Interviewer: A phenylalanine sits on a helix of our target, a cytosolic protein from Klebsiella, and the binder is a nanobody facing that helix.

The target sequence is: MGPVGITRKWDSFRLSDGRKNIVKIEFNDQGSVSVITVTSTVFEFRRHNRAIDVALFLTPEITSQSSGFFIMKTILSGKTHHALRAYKHLIREAKQ

The starting nanobody is: EVQLLESGGGLVQPGGSLRLSCAASGRTSNIKVMGWFRQAPGKGREFVATIYLSSGVTYYGDSVKGRFTISRDNSKNTAYLQMNSLRAEDTAVYYCAARNNRGGNARSEEYYDYWGQGTQVTVSS

A model of the two together, with the target as the first chain:
């Protein structure tokens, strides 16, 4: 069984302004469950929190845990097909 | 422990407006999501609106989308529901709800940890 929409066990998206990463979103396919890690600096807290809140609302099956002080990190996890949906929502919201 | 107190309900004519307030008190620093539900006589509680407090992201039930607006003032630990273009079918007891955690189904009444006692809204000609 191959990954749906992602052909690797790991995938990542980075929003940058040329030299700096603003937000990094990493997808780790672990089989029946998958884990997404969203990382940004505290200066991007509005973009970070908006993307997480939208993804959680639209994929209510996913759980999240946030940590960090100057580097904000949110880990989302759940069944892989729900995580794939959440990943797409996260990318869309991070670009806006 | 968190207490929620709704206010602003009343009697209004069709087409009118009301603004509901929900003041949170107690251990409010952990509240992540606030929402509004309503219950008409003889019916279950219906999802009206929700707001994620950190981001300001909002969502609405289909029957109120475009007419109602949820907002918050984090400095006052208060959520608001602006209700415009009111109709007779909006008549209900409106309940404020709050949750300590962001994940899960915010449209579901079981999602919320704390509830107010409700405020009556009556839309009648």
């Amino acid at each position: 069984m191959g990954p749906v929409g992602i052909t690797r066990k790991w995938d990542s998206f980075r929003l940058s302004d040329g030299r700096k990463n603003i937000v990094k979103i990493e997808f780790n396919d672990q089989g029946s469950v998958s884990v997404i890690t969203v990382t940004s600096t505290v200066f991007e807290f509005r973009r970070h929190n908006r993307a997480i809140d939208v993804a959680l609302f639209l994929t209510p099956e996913i759980t999240s845990q946030s940590s960090g002080f100057f580097i904000m990190k949110t880990i989302l996890s759940g069944k892989t097909h729900h995580a794939l949906r959440a990943y797409k929502h996260l990318i869309r919201e991070a670009k806006q | 422990e968190v207490q929620l107190l709704e206010s602003g309900g009343g009697l209004v004519q069709p087409g009118g407006s009301l603004r509901l307030s929900c003041a949170a008190s107690g251990r409010t620093s952990n509240i992540k999501v606030m929402g509004w539900f309503r219950q008409a006589p003889g019916k279950g509680r219906e999802f009206v609106a929700t707001i994620y407090l950190s981001s300001g992201v909002t969502y609405y039930g289909d029957s109120v989308k475009g007419r109602f607006t949820i907002s918050r003032d984090n400095s006052k630990n208060t959520a608001y529901l602006q209700m415009n273009s009111l109709r007779a079918e909006d008549t209900a007891v409106y309940y404020c709800a709050a949750r300590n955690n962001r994940g899960g189904n915010a449209r579901s009444e079981e999602y919320y940890d704390y509830w107010g006692q409700g405020t009556q809204v009556t839309v009648s000609s």

How should I read what follows?

Designer: Every structure and every change in binding here is computed, with nothing measured. Numbering runs sequentially along each chain rather than following an antibody scheme. That phenylalanine is the target's Phe57, and the nanobody's CDR2 and CDR3 loops lie against it and the stretch from Asn49 to Asp53.

Interviewer: Take Y52T with Y59V, both in CDR2. The binder's Tyr52 rests against the target's Asp53 and Phe57, and its Tyr59 against Phe57. Do they make a better binder?

Designer: No, a far worse one in the prediction, with no reliable bound arrangement. Small branched side chains probably cannot cover Phe57 as rings do, though the two mutations share the blame.

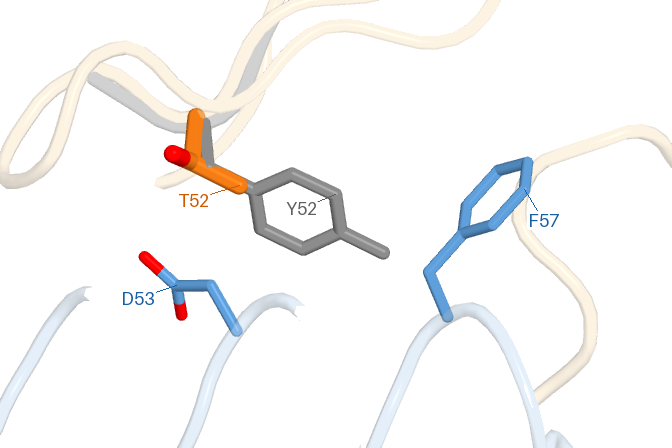
Y52T overlaid on the earlier design's pose near target Asp53 and Phe57, with the old side chain gray, the new one orange and target residues blue. The close-ups each come from a single predicted structure, whose polar contacts are dashed; the text goes by what most predictions agree on, which may be fewer bonds.

Interviewer: Now Y59V, A106M and R107L. The original residues, the last two in CDR3, all touch the target's Phe57. Does recognition improve?

Designer: No, predicted recognition worsens sharply, and the binder has no dependable placement. All the replacements are hydrophobic, so greasiness alone seems insufficient around Phe57. Shape probably matters too.

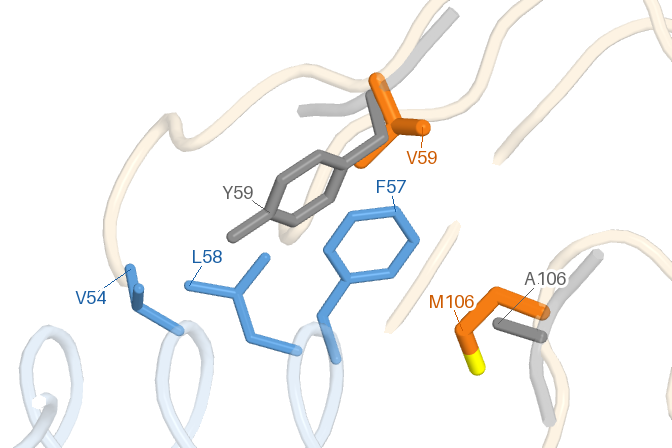
Y59V and A106M near target Val54, Phe57 and Leu58.

Interviewer: The binder's Ser55, in CDR2, nestles against the target's Asn49, Arg50 and Asp53, hydrogen bonding to that aspartate. Does S55Q weaken the interaction?

Designer: Yes, the modelled interaction weakens greatly, and no convincing complex emerges. Glutamine can donate a hydrogen bond, but is probably too long for a spot this close to the helix.

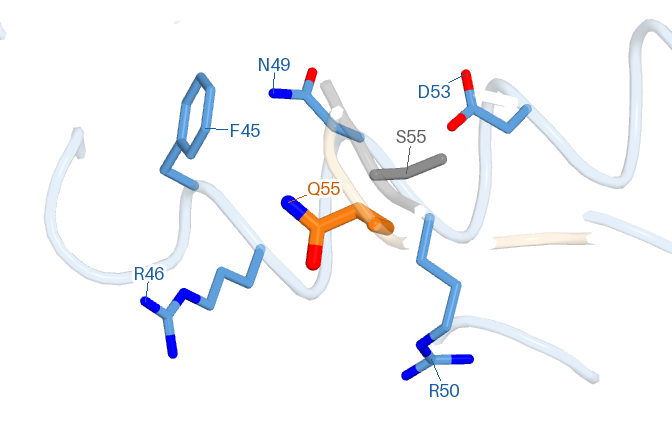
S55Q near target Phe45, Arg46, Asn49, Arg50 and Asp53.

Interviewer: Does S55T, replacing that same serine and its bond to the target's Asp53, make a better binder?

Designer: No, a worse one by prediction. Threonine keeps the bond and touches Asn49, but stops packing against Arg50 and Asp53. The binder's Arg102 gains packing on Asp53, while its Ser54 loses a hydrogen bond to Asn49. Even an added methyl seems to disturb the fit, so we keep the starting design.

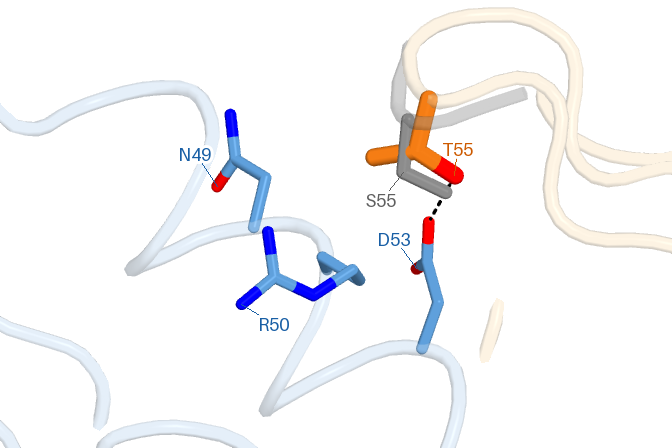
S55T near target Asn49, Arg50 and Asp53.

Interviewer: Next come S54A in CDR2 and E109P in CDR3. The binder's Ser54 hydrogen bonds to the target's Asn49, and Glu109 makes no lasting contact. Does recognition improve?

Designer: Yes, predicted recognition improves, and this becomes the working design. Ala54 packs against Asn49, while Pro109 stays off the target. The binder's Arg102 trades its bond to the Asn49 backbone for one to the side chain, and now also leans on the target's Leu56. Alanine may free Asn49 for the arginine, or proline may steady the loop; I cannot separate the two.

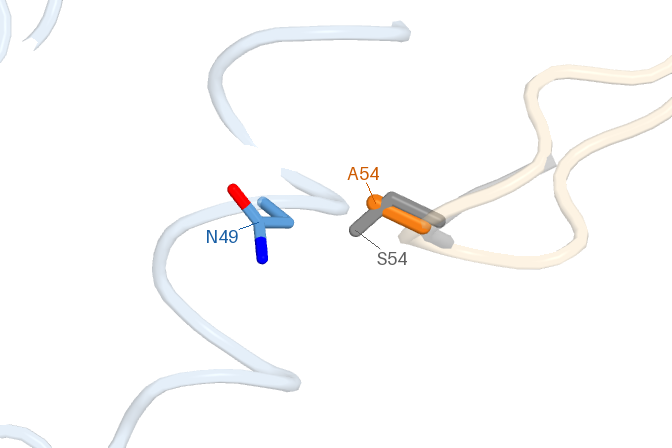
S54A beside target Asn49.

Interviewer: That Arg102, in CDR3, also lies against the target's Ile52 and forms a salt bridge with Asp53. Does R102S weaken the interaction?

Designer: Yes, the computed interaction is far weaker. Serine only grazes the target's Leu56 and Ser64. Arginine appears to do two jobs, laying its long stem over hydrophobic residues and presenting a positive tip to the aspartate, and serine can do neither.

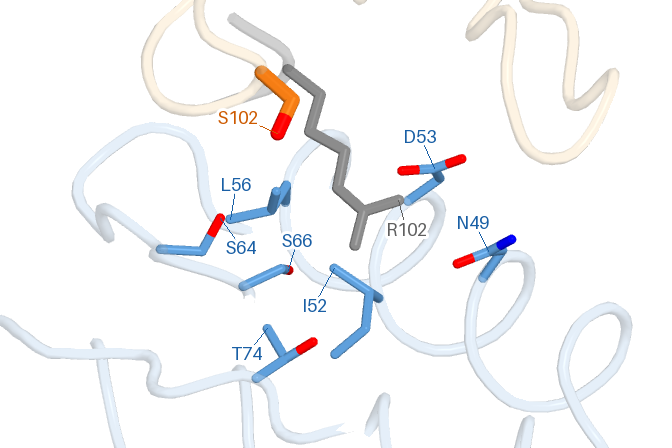
R102S near target Asn49, Ile52, Asp53, Leu56, Ser64 and Ser66.

Interviewer: Consider Y52A, R102E and R107H together. The binder's Tyr52 and Arg107 touch the target's Phe57, and Arg102 pairs with Asp53. Is this a better binder?

Designer: No, it is predicted to be far worse, with no trustworthy docking. Glutamate would put negative charge beside Asp53, and alanine would remove a ring from Phe57. Either could hurt, and the histidine's part is unknown.

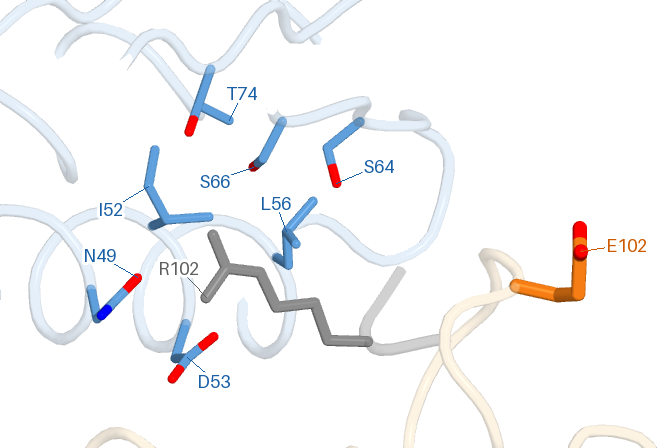
R102E overlaid on the earlier design's pose near target Asn49, Ile52, Asp53 and Leu56.

Interviewer: The binder's Gly104, in CDR3, just brushes the target's Leu56, Pro60 and Ile62. Does G104Y improve recognition?

Designer: No, modelled recognition falls steeply, and the binder's position becomes uncertain. A light contact need not mean spare room. The loop may pass too close for a side chain, or need backbone angles that glycine adopts most easily.

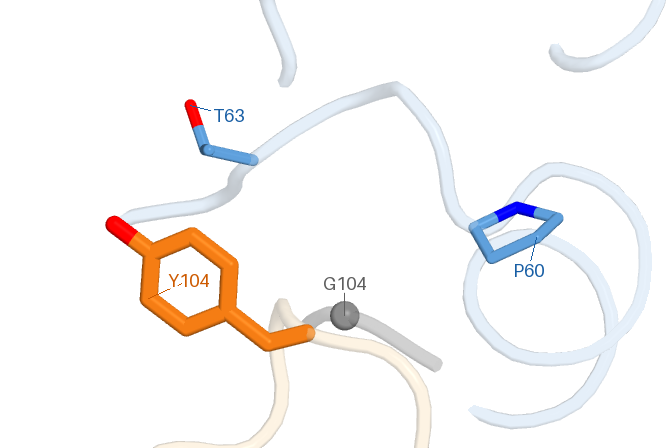
G104Y near target Pro60 and Thr63.

Interviewer: What about Y59E and G104D, replacing a ring on the target's Phe57 and that same lightly touching glycine? Do they weaken the interaction?

Designer: Yes, severely in the prediction, leaving no credible complex. Both bring negative charge to largely nonpolar surface, which is probably costly. The result fits a preference for glycine at binder position 104 without isolating it.

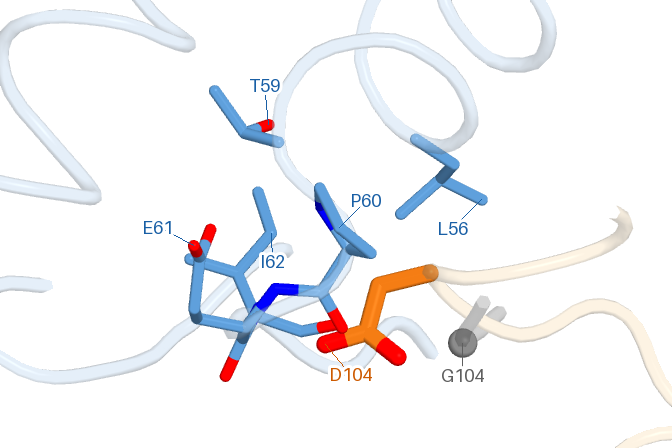
G104D overlaid on the earlier design's pose near target Leu56, Thr59, Pro60, Glu61 and Ile62.

Interviewer: Y59F removes the hydroxyl from the binder's Tyr59, which lies on the target's Phe57. Does that make a better binder?

Designer: Yes, the prediction says it does, and Y59F joins the working design. Phe59 keeps Phe57 and also reaches the target's Val54, although the binder's Ala54 slips off Asn49. A plain ring probably suits this nonpolar patch. Variants carrying valine or glutamate here lack a ring, which may contribute to their losses.

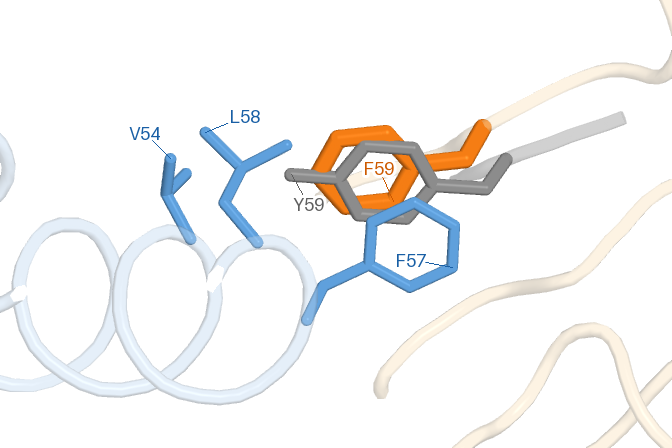
Y59F near target Val54, Phe57 and Leu58.

Interviewer: Does Y52I on its own improve recognition? The binder's Tyr52 spans the target's Asp53 and Phe57.

Designer: No, predicted recognition is much poorer, with no well-defined binding mode. This isolates the position: even a sizeable hydrophobic residue cannot stand in. Tyrosine's flat ring probably fits across the helix in a way that branched or small side chains cannot.

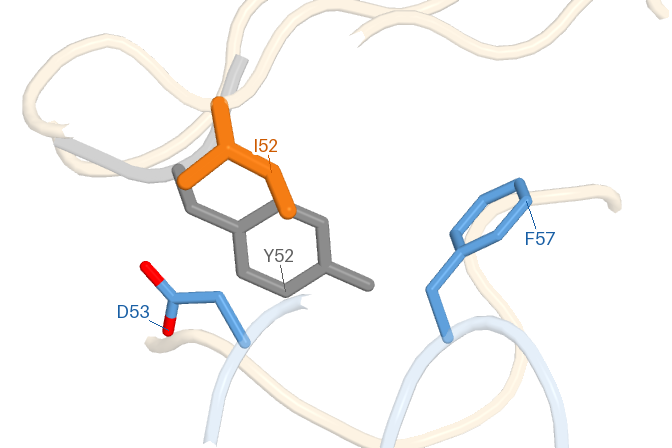
Y52I near target Asp53 and Phe57.

Interviewer: The binder's Tyr111, in CDR3, has no persistent contact with the target. Does Y111T weaken the interaction?

Designer: No, the modelled interaction tightens, so the working design takes it on. Thr111 also stays clear of the target. Elsewhere, the binder's Ala54 returns to Asn49 and its Ser55 adds a backbone hydrogen bond to Asp53. The effect seems indirect, and the contacts do not explain how it reaches CDR2.

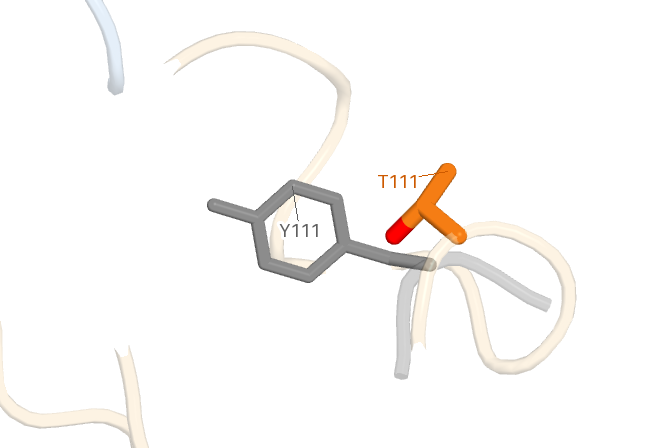
Y111T, with no target residue close enough to draw.

Interviewer: The binder's Asn105, in CDR3, sits against the target's Pro60. Does N105G make a better binder?

Designer: No, a much worse one by computation. Glycine hardly reaches Pro60, and a new contact between the binder's Phe47 and the target's Phe57 does not compensate. Lost packing may be responsible, as may a floppier loop, since positions 103 to 105 are all glycine in this variant.

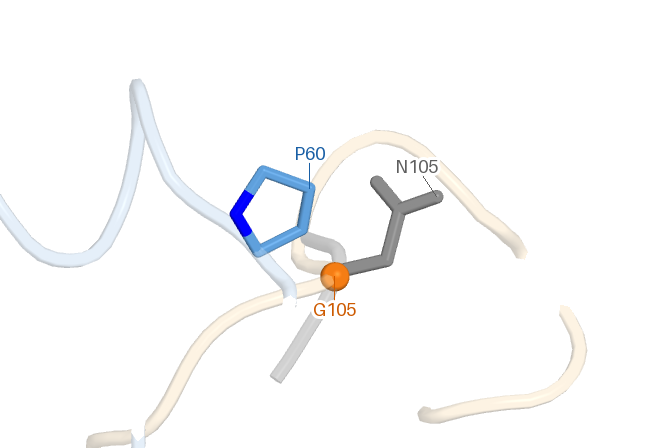
N105G beside target Pro60.

Interviewer: Take T50H, Y52K and R102Y. The binder's Thr50 and Tyr52, in CDR2, touch the target's Phe57, while Arg102 holds Asn49 and Asp53. Does recognition improve?

Designer: No, predicted recognition drops heavily, and no placement is convincing. This removes both the tyrosine and the arginine whose separate replacements are already costly, so it says little about histidine at position 50.

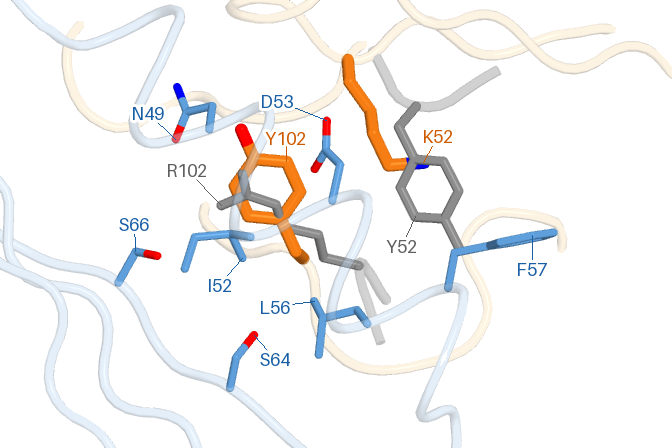
R102Y and Y52K near target Asn49, Ile52, Asp53, Leu56, Phe57, Ser64 and Ser66.

Interviewer: Now N30R in CDR1, with N100I and G103F in CDR3. Neither asparagine steadily touches the target, and the binder's Gly103 skims its Leu56. Do these weaken the interaction?

Designer: No, the predicted interaction tightens, and all three enter the working design. Phe103 packs against the target's Leu56 and against Thr63 and Ser64 on a neighboring strand, while Arg30 and Ile100 make no steady contact. Filling that space is a plausible reason, but the gain belongs to the group.

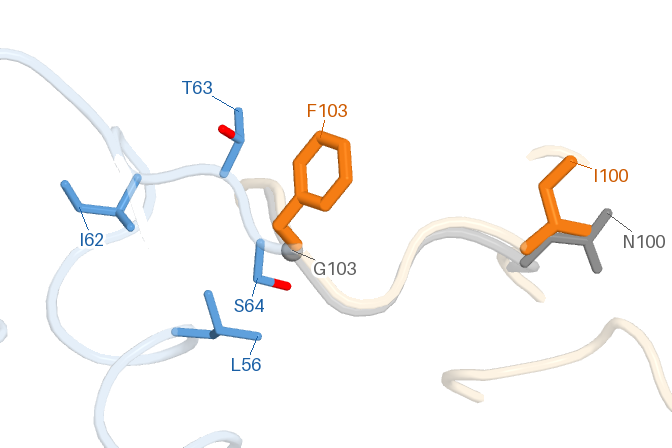
G103F and N100I near target Leu56, Ile62, Thr63 and Ser64.

Interviewer: Does F103D, replacing that ring on the target's Leu56, Thr63 and Ser64, make a better binder?

Designer: No, it is predicted to be about the same, and the working design keeps phenylalanine. Asp103 still touches Leu56 and Thr63, and hydrogen bonds to the Ser64 backbone. That bond may offset lost packing, or the previous gain may owe something to the other mutations. Either way, a ring seems optional here.

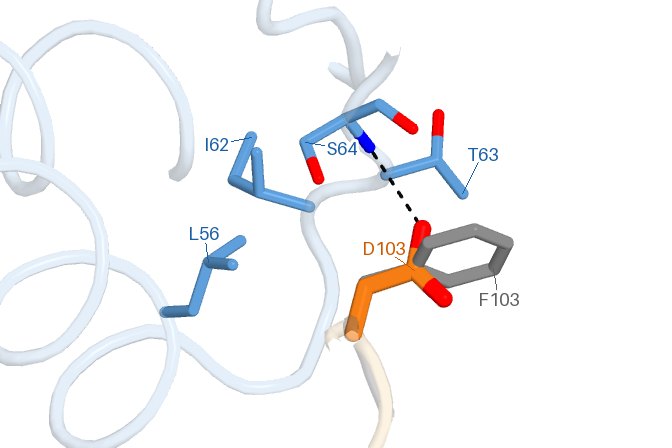
F103D near target Leu56, Ile62, Thr63 and Ser64.

Interviewer: Which design comes out best overall?

Designer: The one carrying N30R, S54A, Y59F, N100I, G103F, E109P and Y111T. Its predicted binding is far better than the starting nanobody's, and its interface is modelled with confidence.

Its sequence is: EVQLLESGGGLVQPGGSLRLSCAASGRTSRIKVMGWFRQAPGKGREFVATIYLASGVTFYGDSVKGRFTISRDNSKNTAYLQMNSLRAEDTAVYYCAARINRFGNARSPETYDYWGQGTQVTVSS

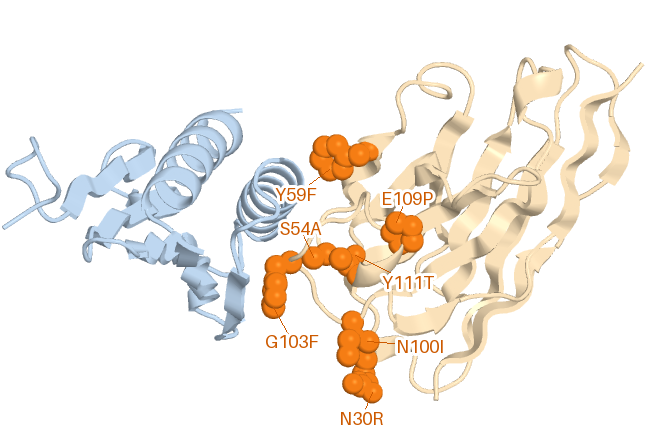
The whole final complex, with the target pale blue, the binder pale orange and the side chains that differ from the start as orange spheres.

Interviewer: So what does this target want from a binder?

Designer: The predictions favor a close-fitting surround for the target's Phe57: tyrosine at binder position 52 and phenylalanine at 59, supported by Thr50, Ala106 and Arg107. For the target's Asp53, they favor a small serine at binder position 55 and arginine at 102, which in the final model also hydrogen bonds to Asn49 and Ser66 and lies over Ile52 and Leu56.

Further along CDR3, they favor glycine at 104 and keeping Asn105 against the target's Pro60, while position 103 accepts either phenylalanine or aspartate facing the strand. Residues away from the target, such as 111, can matter too. The predictions argue against losing the aromatic rings, enlarging Ser55, adding bulk at 104, or giving up the long, positive side chain at 102.